The target was macrocin O-methyltransferase, an enzyme from actinomycetes. Its binding site ran along the helices near the start of the chain, where hydrophobic side chains lay among charged ones, and continued onto neighbouring loops rich in aromatic residues.

Target sequence: MARSLQDALASFRIKSKVAIAKVGVDSRRLDTLVNLPKIETWRREHVPAGTPAFDERTAMYDHVHAELIGDAAIDYLEFGVFQGDSIRHWSSLNKNPESRFFGFDSFEGLPEDWKRFDGQMVKAHFDVDGVLPDIDDDRVSFVPGWFQHTLDSFLEKFEPQGQLVVHVDSDLYSSALYVLTRLDALLVPGTIVVFDEFSSVLNEFQALDNYCSAYMREYDVLASAWHYFGHLAIRMR

The starting design was a helical minibinder of 73 residues: SGYYTSEDFNKFYIDQILDTLEEWVRDYGHKLSKETLNEMKDLAEFIQNNQKITEEQEEQISELIERIEEELS

Predicted structure:
Amino acid sequence: MARSLQDALASFRIKSKVAIAKVGVDSRRLDTLVNLPKIETWRREHVPAGTPAFDERTAMYDHVHAELIGDAAIDYLEFGVFQGDSIRHWSSLNKNPESRFFGFDSFEGLPEDWKRFDGQMVKAHFDVDGVLPDIDDDRVSFVPGWFQHTLDSFLEKFEPQGQLVVHVDSDLYSSALYVLTRLDALLVPGTIVVFDEFSSVLNEFQALDNYCSAYMREYDVLASAWHYFGHLAIRMR
Amino acid sequence: SGYYTSEDFNKFYIDQILDTLEEWVRDYGHKLSKETLNEMKDLAEFIQNNQKITEEQEEQISELIERIEEELS
């Protein structure tokens, strides 16, 4: 007799836990597999039928910007910049001269004292031996260092001016959770939050779920992209 | 663009299982018997070709985990 996928997952979970306890195999991959059904349960509870799913994240960004932002000024905060593809895309989408774009990343390769420079922003087109993305836009700045070290100092000086857009691009649960909780007071209704690896169930998915439970927050799902909720856009309530 | 359904979750879950098998071959394959590696390959091919996990594959995965445990001990 064929069993439902959820019945199969429950059986697999029990057997996998016994095997993991005996051998010490890296349990993160198995924990991911047994927790994946949480995303499907979440989809059924939070994602209305017809919510768009795009092939590429840039199409999702374009959609959200066109539908909810248009010509409005934004304050865009990106946590996890890498080569700057996302922050470059967002800054090219929104041409309002009052918009501001802040990229937070450790930027491996920077001298140590740069990373602790009191949350000082670095304009995007200042080249620091190619360590920072080269973005020719005076509205774009980078905040070098670990989020846990730089965000507090940044927030002491930051005065929100435009519609807030937050991009969470953290590989780690702890970093994603830290960003959401530290920004909670700024995540007012209408704030757009974008996730870059949402279906990483133990990381960004779990961080959003735990944050919302702990802070009693709700949101609307706007769109997703790539595979099965690889990228997600939400609007805070 | 479209939207996601339960069928899309099933495809995503299968892909995650296949990625897991590939990762185990990469990370543990040098410590595993040829028979275990061949079984991992055959299972992955069957799942990929049939796009579903039956009670038989669930049992195979469980037995495979136990065999990997014994061989890594």

Every structure and binding outcome here came from prediction, and nothing was measured.

The binder began with a short loop, whose Tyr4 lay against the target's aromatic loop at His227, Tyr228 and Phe229. Binder helix 1 then followed the target surface formed by Glu40, Leu36, Leu33 and Arg29, while helix 3 met the stretch from target Arg3 to Val23. Each step made one or more substitutions in the best design so far.

Step 1 tried Phe9Val + Ser62Glu, and predicted affinity was far lower. In helix 1, binder Phe9 had rested against target Leu36, Pro37, Glu40 and Tyr228, while Ser62 in helix 3 had touched target Lys15. The variant could not be placed reliably on the target. A short, branched valine probably could not fill the space of the ring, although either substitution could have been responsible.

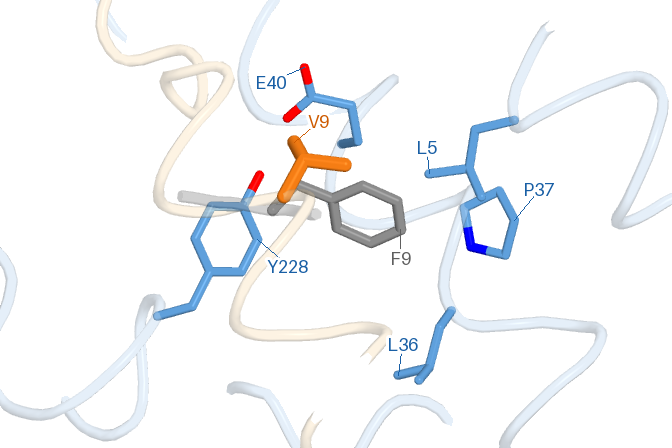
Phe9Val laid onto the earlier design's pose, with the old side chain gray, the new one orange, and target residues including Leu36, Pro37, Glu40 and Tyr228 blue. Each close-up shows one of several predicted models, with close polar atoms joined by dashes; the description keeps to bonds found in a majority of the models.

Step 2, Thr5Leu, gave a much poorer predicted binder. Thr5, in the binder's opening loop, had only grazed target Glu40, Arg43 and Tyr228, yet with leucine no convincing complex emerged. Such slight contacts did not explain the loss. Threonine just before a helix often stabilizes its first turn, so the cost may have been to the binder's own shape.

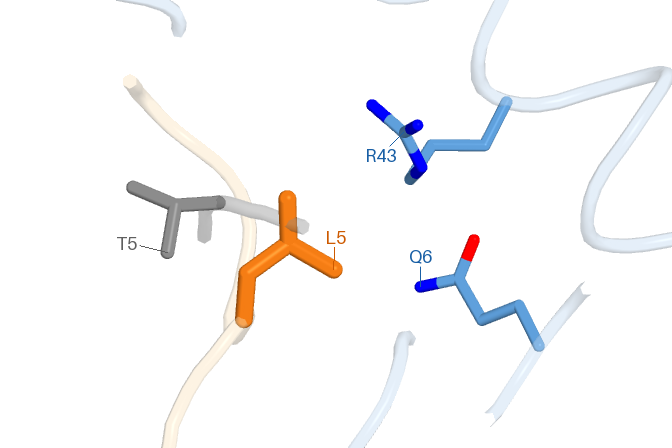
Thr5Leu with target Gln6 and Arg43.

In step 3, Glu58Asp + Glu69Tyr left predicted binding about the same. Both positions lay in binder helix 3. Asp58 kept the salt bridge to target Arg3 but no longer touched Ala8, and Tyr69 stayed against target Val23 while losing Lys22. Binder Tyr28 also lost its contacts with target Val25 and Asp26. These changes apparently mattered little in sum, and the starting design was retained.

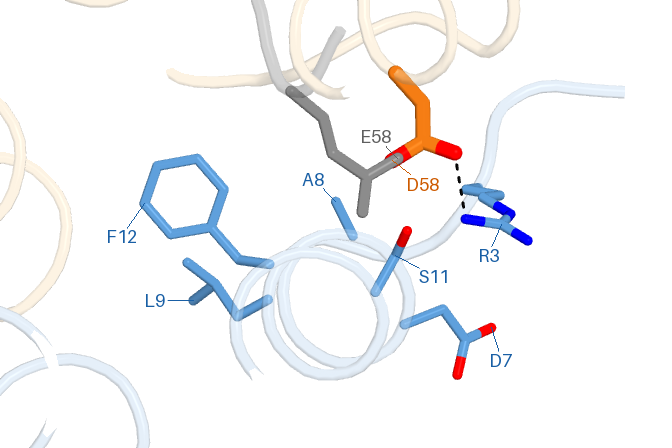
Glu58Asp with target residues including Arg3, Ala8 and Phe12.

Phe12Ala, in step 4, was predicted to impair binding severely. The binder's Phe12 had reached from helix 1 to target Leu36, Ser199 and Tyr228, bridging a helix and nearby loops. With only a methyl group there, the design had no dependable binding position, suggesting that this patch needed a large side chain to cover it.

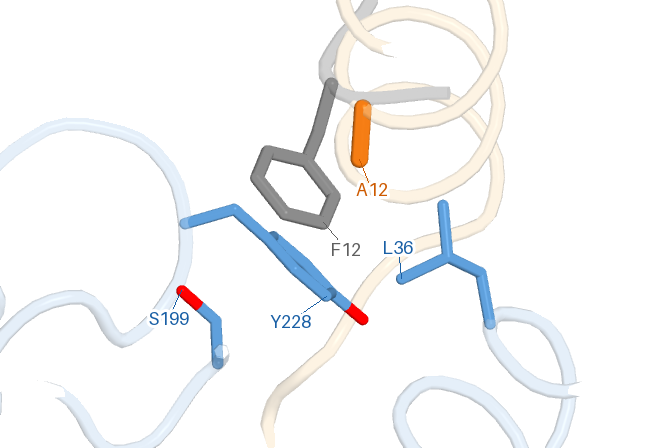
Phe12Ala laid onto the earlier design's pose, beside target Leu36, Ser199 and Tyr228.

Step 5 introduced Ile17Val + Ile61Leu, which came out ahead in the prediction and became the best design so far. Val17 in helix 1 only brushed target Leu33, and Leu61 in helix 3 leaned on target Phe12, just as the isoleucines had. The gains were elsewhere: binder Glu58 met target Phe12, and binder Glu59 formed a salt bridge with target Lys15. Reshaping the hydrophobic side chains may have let helix 3 settle differently, but neither substitution was tested alone.

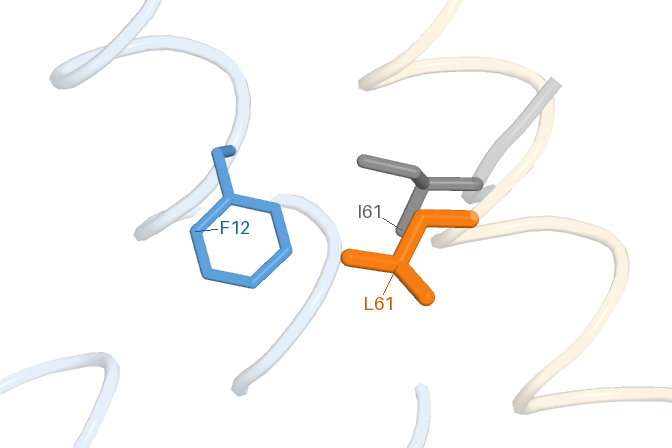
Ile61Leu next to target Phe12.

With Phe9Arg + Val17Trp in step 6, predicted affinity was much lower, and the binder's placement became uncertain. Arginine brought a charge to where Phe9 had covered target Leu36 and Pro37, and the nearby target Glu40 evidently offered no rescue. Tryptophan added considerable bulk where Val17 had hardly reached target Leu33. Either could have disrupted the fit of helix 1.

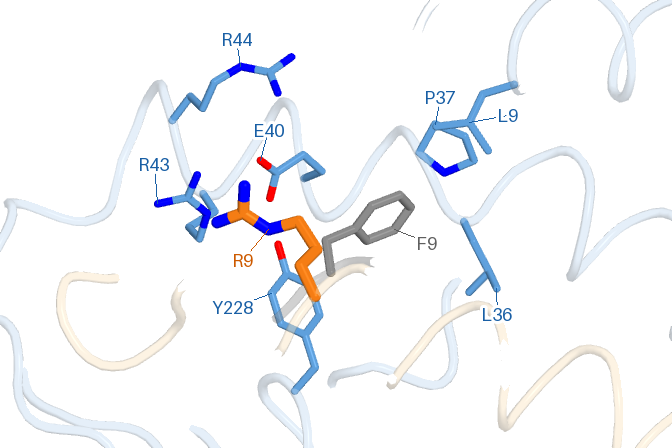
Phe9Arg overlaid on the earlier design's pose, among target residues including Leu36, Glu40, Arg43 and Tyr228.

Step 7 tested Phe12Trp, and the prediction was essentially level. Binder Trp12 kept the contacts with target Leu36, Ser199 and Tyr228 and extended to Ile39, while binder Asp8 picked up target His227. The site seemed to have room for a larger aromatic ring, but the added contact brought no clear advantage, and the substitution was not carried forward from this step.

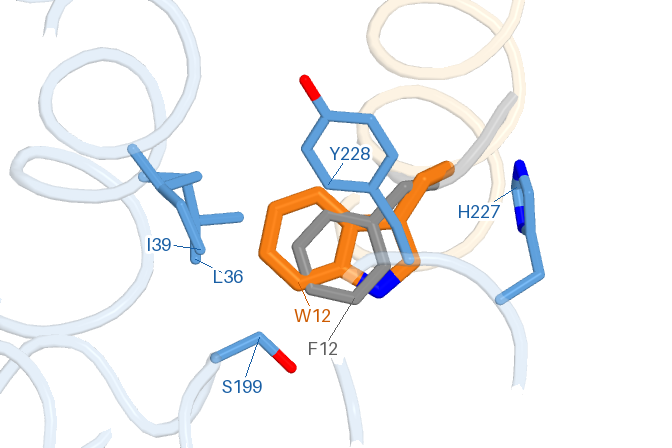
Phe12Trp with target Leu36, Ile39, Ser199, His227 and Tyr228.

Tyr4Arg, in step 8, fell far behind in the prediction. Binder Tyr4 had nestled among target Ala53, His227, Tyr228 and Phe229, with a hydrogen bond to the His227 backbone and another from its own backbone to target Arg43. The arginine variant yielded no trustworthy complex. Losing the ring probably loosened this anchor, and a positive charge near Arg43 may have added to the cost.

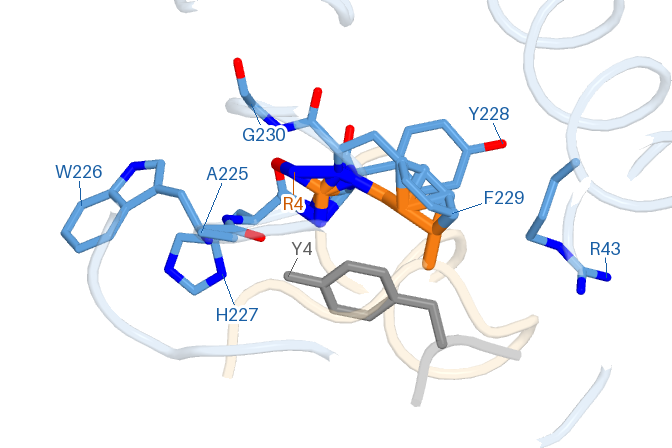
Tyr4Arg with target Arg43 and the stretch from Ala225 to Gly230.

Step 9 combined Tyr3Arg + Ser6Glu and produced a far poorer predicted binder. Binder Tyr3 had lain over target Gly50, and Ser6, at the start of helix 1, had hydrogen bonded to target Glu40 and Arg43. No reliable arrangement replaced these contacts. A longer, acidic side chain beside Glu40 was a plausible problem, though its effect could not be separated from the loss of the tyrosine.

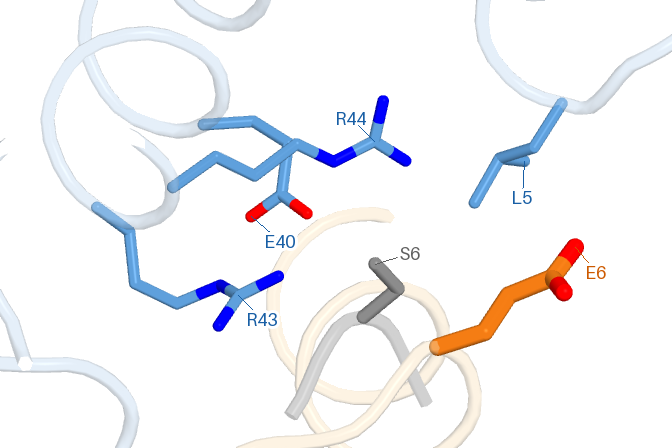
Ser6Glu with target Leu5, Glu40, Arg43 and Arg44.

In step 10, Phe9Leu + Glu59Met was predicted to impair binding greatly. The pair removed both the ring that lay between target Leu36 and Tyr228 and the helix 3 charge that paired with target Lys15. The resulting complex was too uncertain to show which loss mattered more.

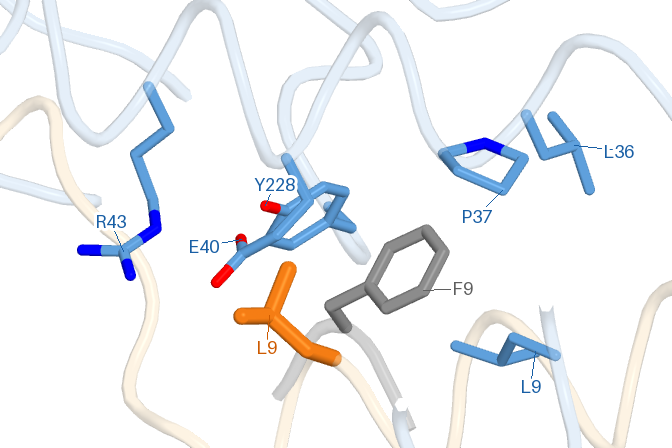
Phe9Leu laid onto the earlier design's pose, with target residues including Leu36, Pro37, Arg43 and Tyr228.

Step 11 made the single substitution Phe9Asn, and predicted affinity dropped sharply. The binder no longer had a well-defined place on the target. Asparagine is small and polar, so it was probably a poor match for the nonpolar surfaces of target Leu36, Pro37 and Tyr228.

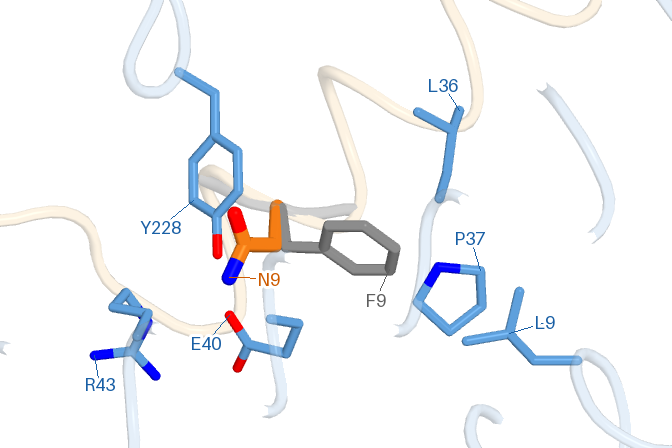
Phe9Asn overlaid on the earlier design's pose, near target residues including Leu36, Pro37, Glu40 and Tyr228.

Step 12 tried Phe9Leu alone, which also came out far behind in the prediction, without a credible bound position. The loss in step 10 therefore did not require Glu59Met. Since leucine is itself hydrophobic, the patch around target Pro37 and Tyr228 appeared to need the size and flat shape of the phenylalanine ring as well.

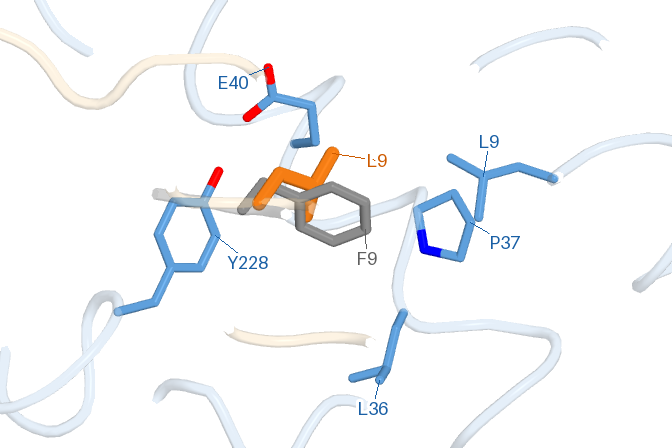
Phe9Leu laid onto the earlier design's pose, beside target Leu9, Leu36, Pro37, Glu40 and Tyr228.

Ser6Trp + Phe12Trp, in step 13, made a much poorer predicted binder that could not be positioned with confidence. Phe12Trp alone had been tolerated in the same design, which pointed to Ser6Trp. A bulky indole probably could not fit where serine had bonded to target Glu40 and Arg43. A need for a small side chain would also fit the glutamate result in step 9.

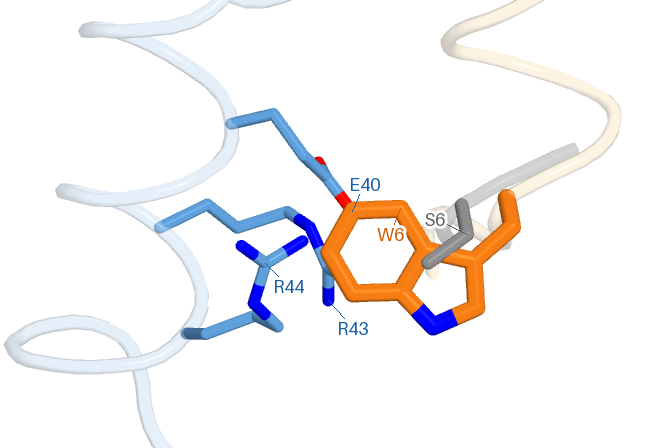
Ser6Trp overlaid on the earlier design's pose, with target Glu40, Arg43 and Arg44.

Step 14 paired Phe12Trp + Gln16Lys, and predicted affinity was higher, so both joined the best design so far. Binder Trp12 touched target Leu36, Ile39, Ser199, His227 and Tyr228. A turn along helix 1, Lys16 lay against target Leu36, as glutamine had. Binder Asp8 gained packing and a backbone hydrogen bond with target His227, and binder Trp24 gained a hydrogen bond to target Asp26. A close approach of like charges between binder Glu23 and Asp26 disappeared, although binder Thr20 lost its packing against target Arg29 and Leu33.

Because Trp12 alone had made little difference, the lysine seemed to tip the balance, by itself or together with the tryptophan. It formed no salt bridge with the target, so it may have worked by adjusting how helix 1 sat.

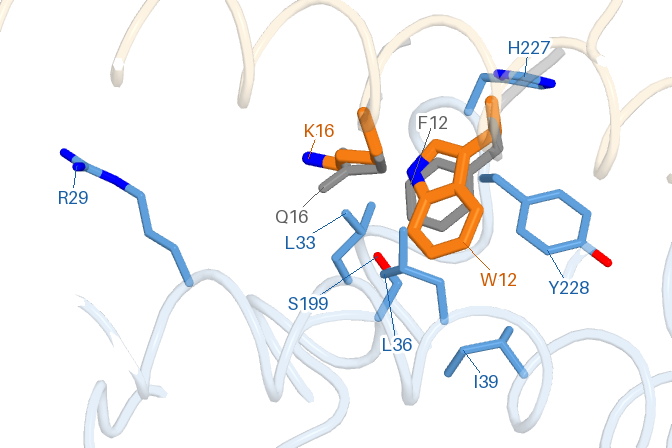
Phe12Trp + Gln16Lys with target residues including Leu33, Leu36, Ile39, His227 and Tyr228.

In step 15, Asp8Glu + Glu69Tyr lowered predicted affinity steeply. Binder Asp8 in helix 1 had sat against target His227 and Tyr228, and Glu69 had touched target Val23. The variant's binding geometry was unresolved. Tyr69 had been tolerated in step 3, so suspicion fell on the extra length of Glu8 beside the aromatic loop, though that earlier test was in a different design.

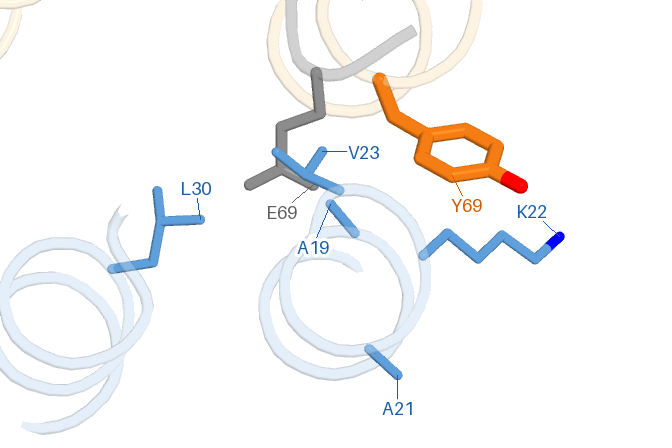
Glu69Tyr with target residues including Ala19, Lys22 and Val23.

Step 16, Gly2Val + Tyr4Asn, came out far behind in the prediction. Binder Gly2 had made a backbone hydrogen bond with target Ala53, whereas Val2 had no consistent partner. Asn4 still touched target Tyr228 and Phe229 and found hydrogen bonds to Ser224 and the Phe229 backbone, but it lost the tyrosine's links to Arg43, Ala53, Trp226 and His227. Binder Tyr3 moved from target Gly50 to Asp55, and binder Ser1 left target Phe54. The new hydrogen bonds apparently could not make up for the loop's original fit.

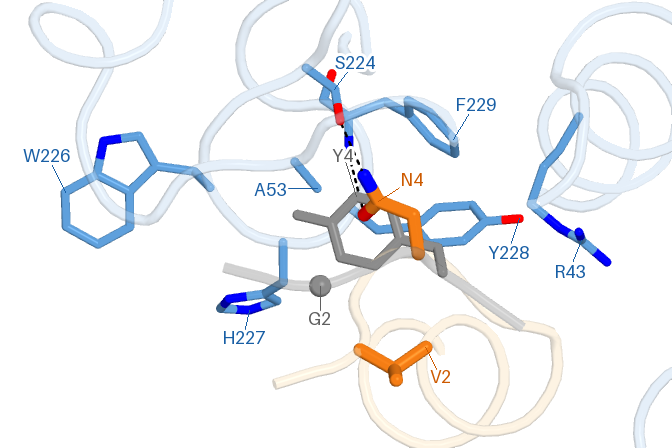
Gly2Val + Tyr4Asn with target residues including Arg43, Ala53, Ser224, Tyr228 and Phe229.

Step 17 tested Glu58Lys, which was predicted to improve binding greatly and was kept. Glu58 in binder helix 3 had touched target Ser11 and Phe12 and hydrogen bonded to the latter's backbone. Lys58 made no lasting contact with the target, and the binder shifted position. Its Tyr13 gained packing against target Pro37 and a hydrogen bond to the Leu33 backbone, and its Val17 reached target Leu9. Meanwhile, binder Asp8 let go of target His227, and binder Trp24 lost its bond to target Asp26. The charge reversal may have favored a different seating with better hydrophobic packing, but the lysine's own contacts did not explain the gain.

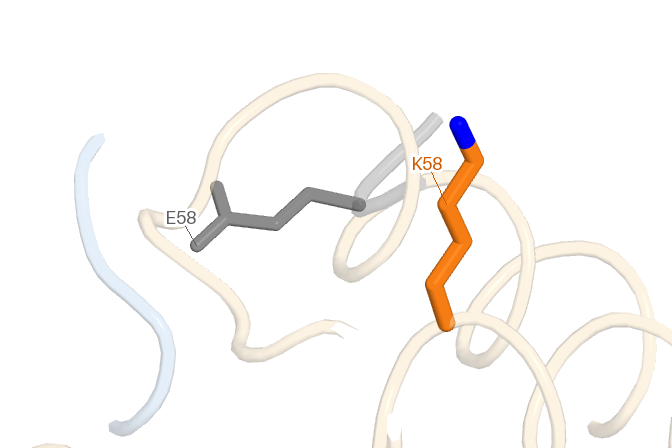
Glu58Lys with the old binder laid onto the new pose and no target residue close enough to be drawn.

That design was the best overall and a far better predicted binder than the start. It carried Phe12Trp + Gln16Lys + Ile17Val + Glu58Lys + Ile61Leu.

Final sequence: SGYYTSEDFNKWYIDKVLDTLEEWVRDYGHKLSKETLNEMKDLAEFIQNNQKITEEQKEQLSELIERIEEELS

In its confidently predicted complex, the opening loop and helix 1 still held their part of the site, but helix 2 now met the target where helix 3 originally had. Binder Met40, Leu43, Phe46 and Ile47 covered a strip including target Leu5, Ala8, Phe12 and Ile20, and binder Glu39 formed a salt bridge with target Lys15.

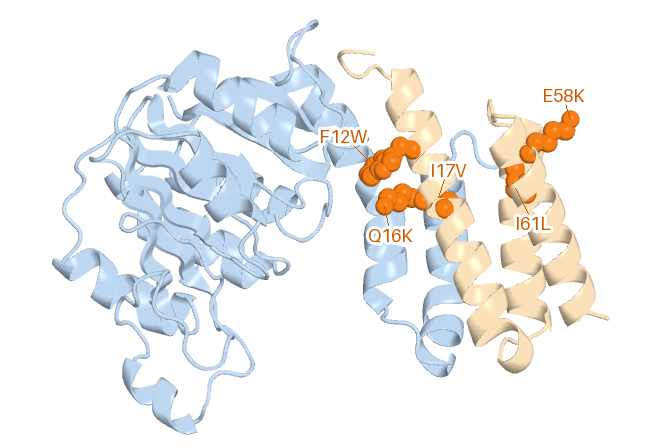
The whole final complex, with the target pale blue, the binder pale orange and the side chains that differ from the start as orange spheres.

For this target, the predictions favored a binder anchored by aromatic side chains: tyrosine at position 4 against the target's His227 to Phe229 loop, phenylalanine at 9 over target Leu36, Pro37 and Tyr228, and phenylalanine or tryptophan at 12. Paired substitutions suggested, less firmly, keeping glycine at 2, a small hydrogen-bonding serine at 6 and a short aspartate at 8. Around that core, the predictions favored Lys16 alongside Trp12, Val17 together with Leu61, and lysine over glutamate at 58. They argued against giving up the rings at 4, 9 or 12, even for leucine at 9, and against crowding the start of helix 1 with leucine at 5 or a large side chain at 6.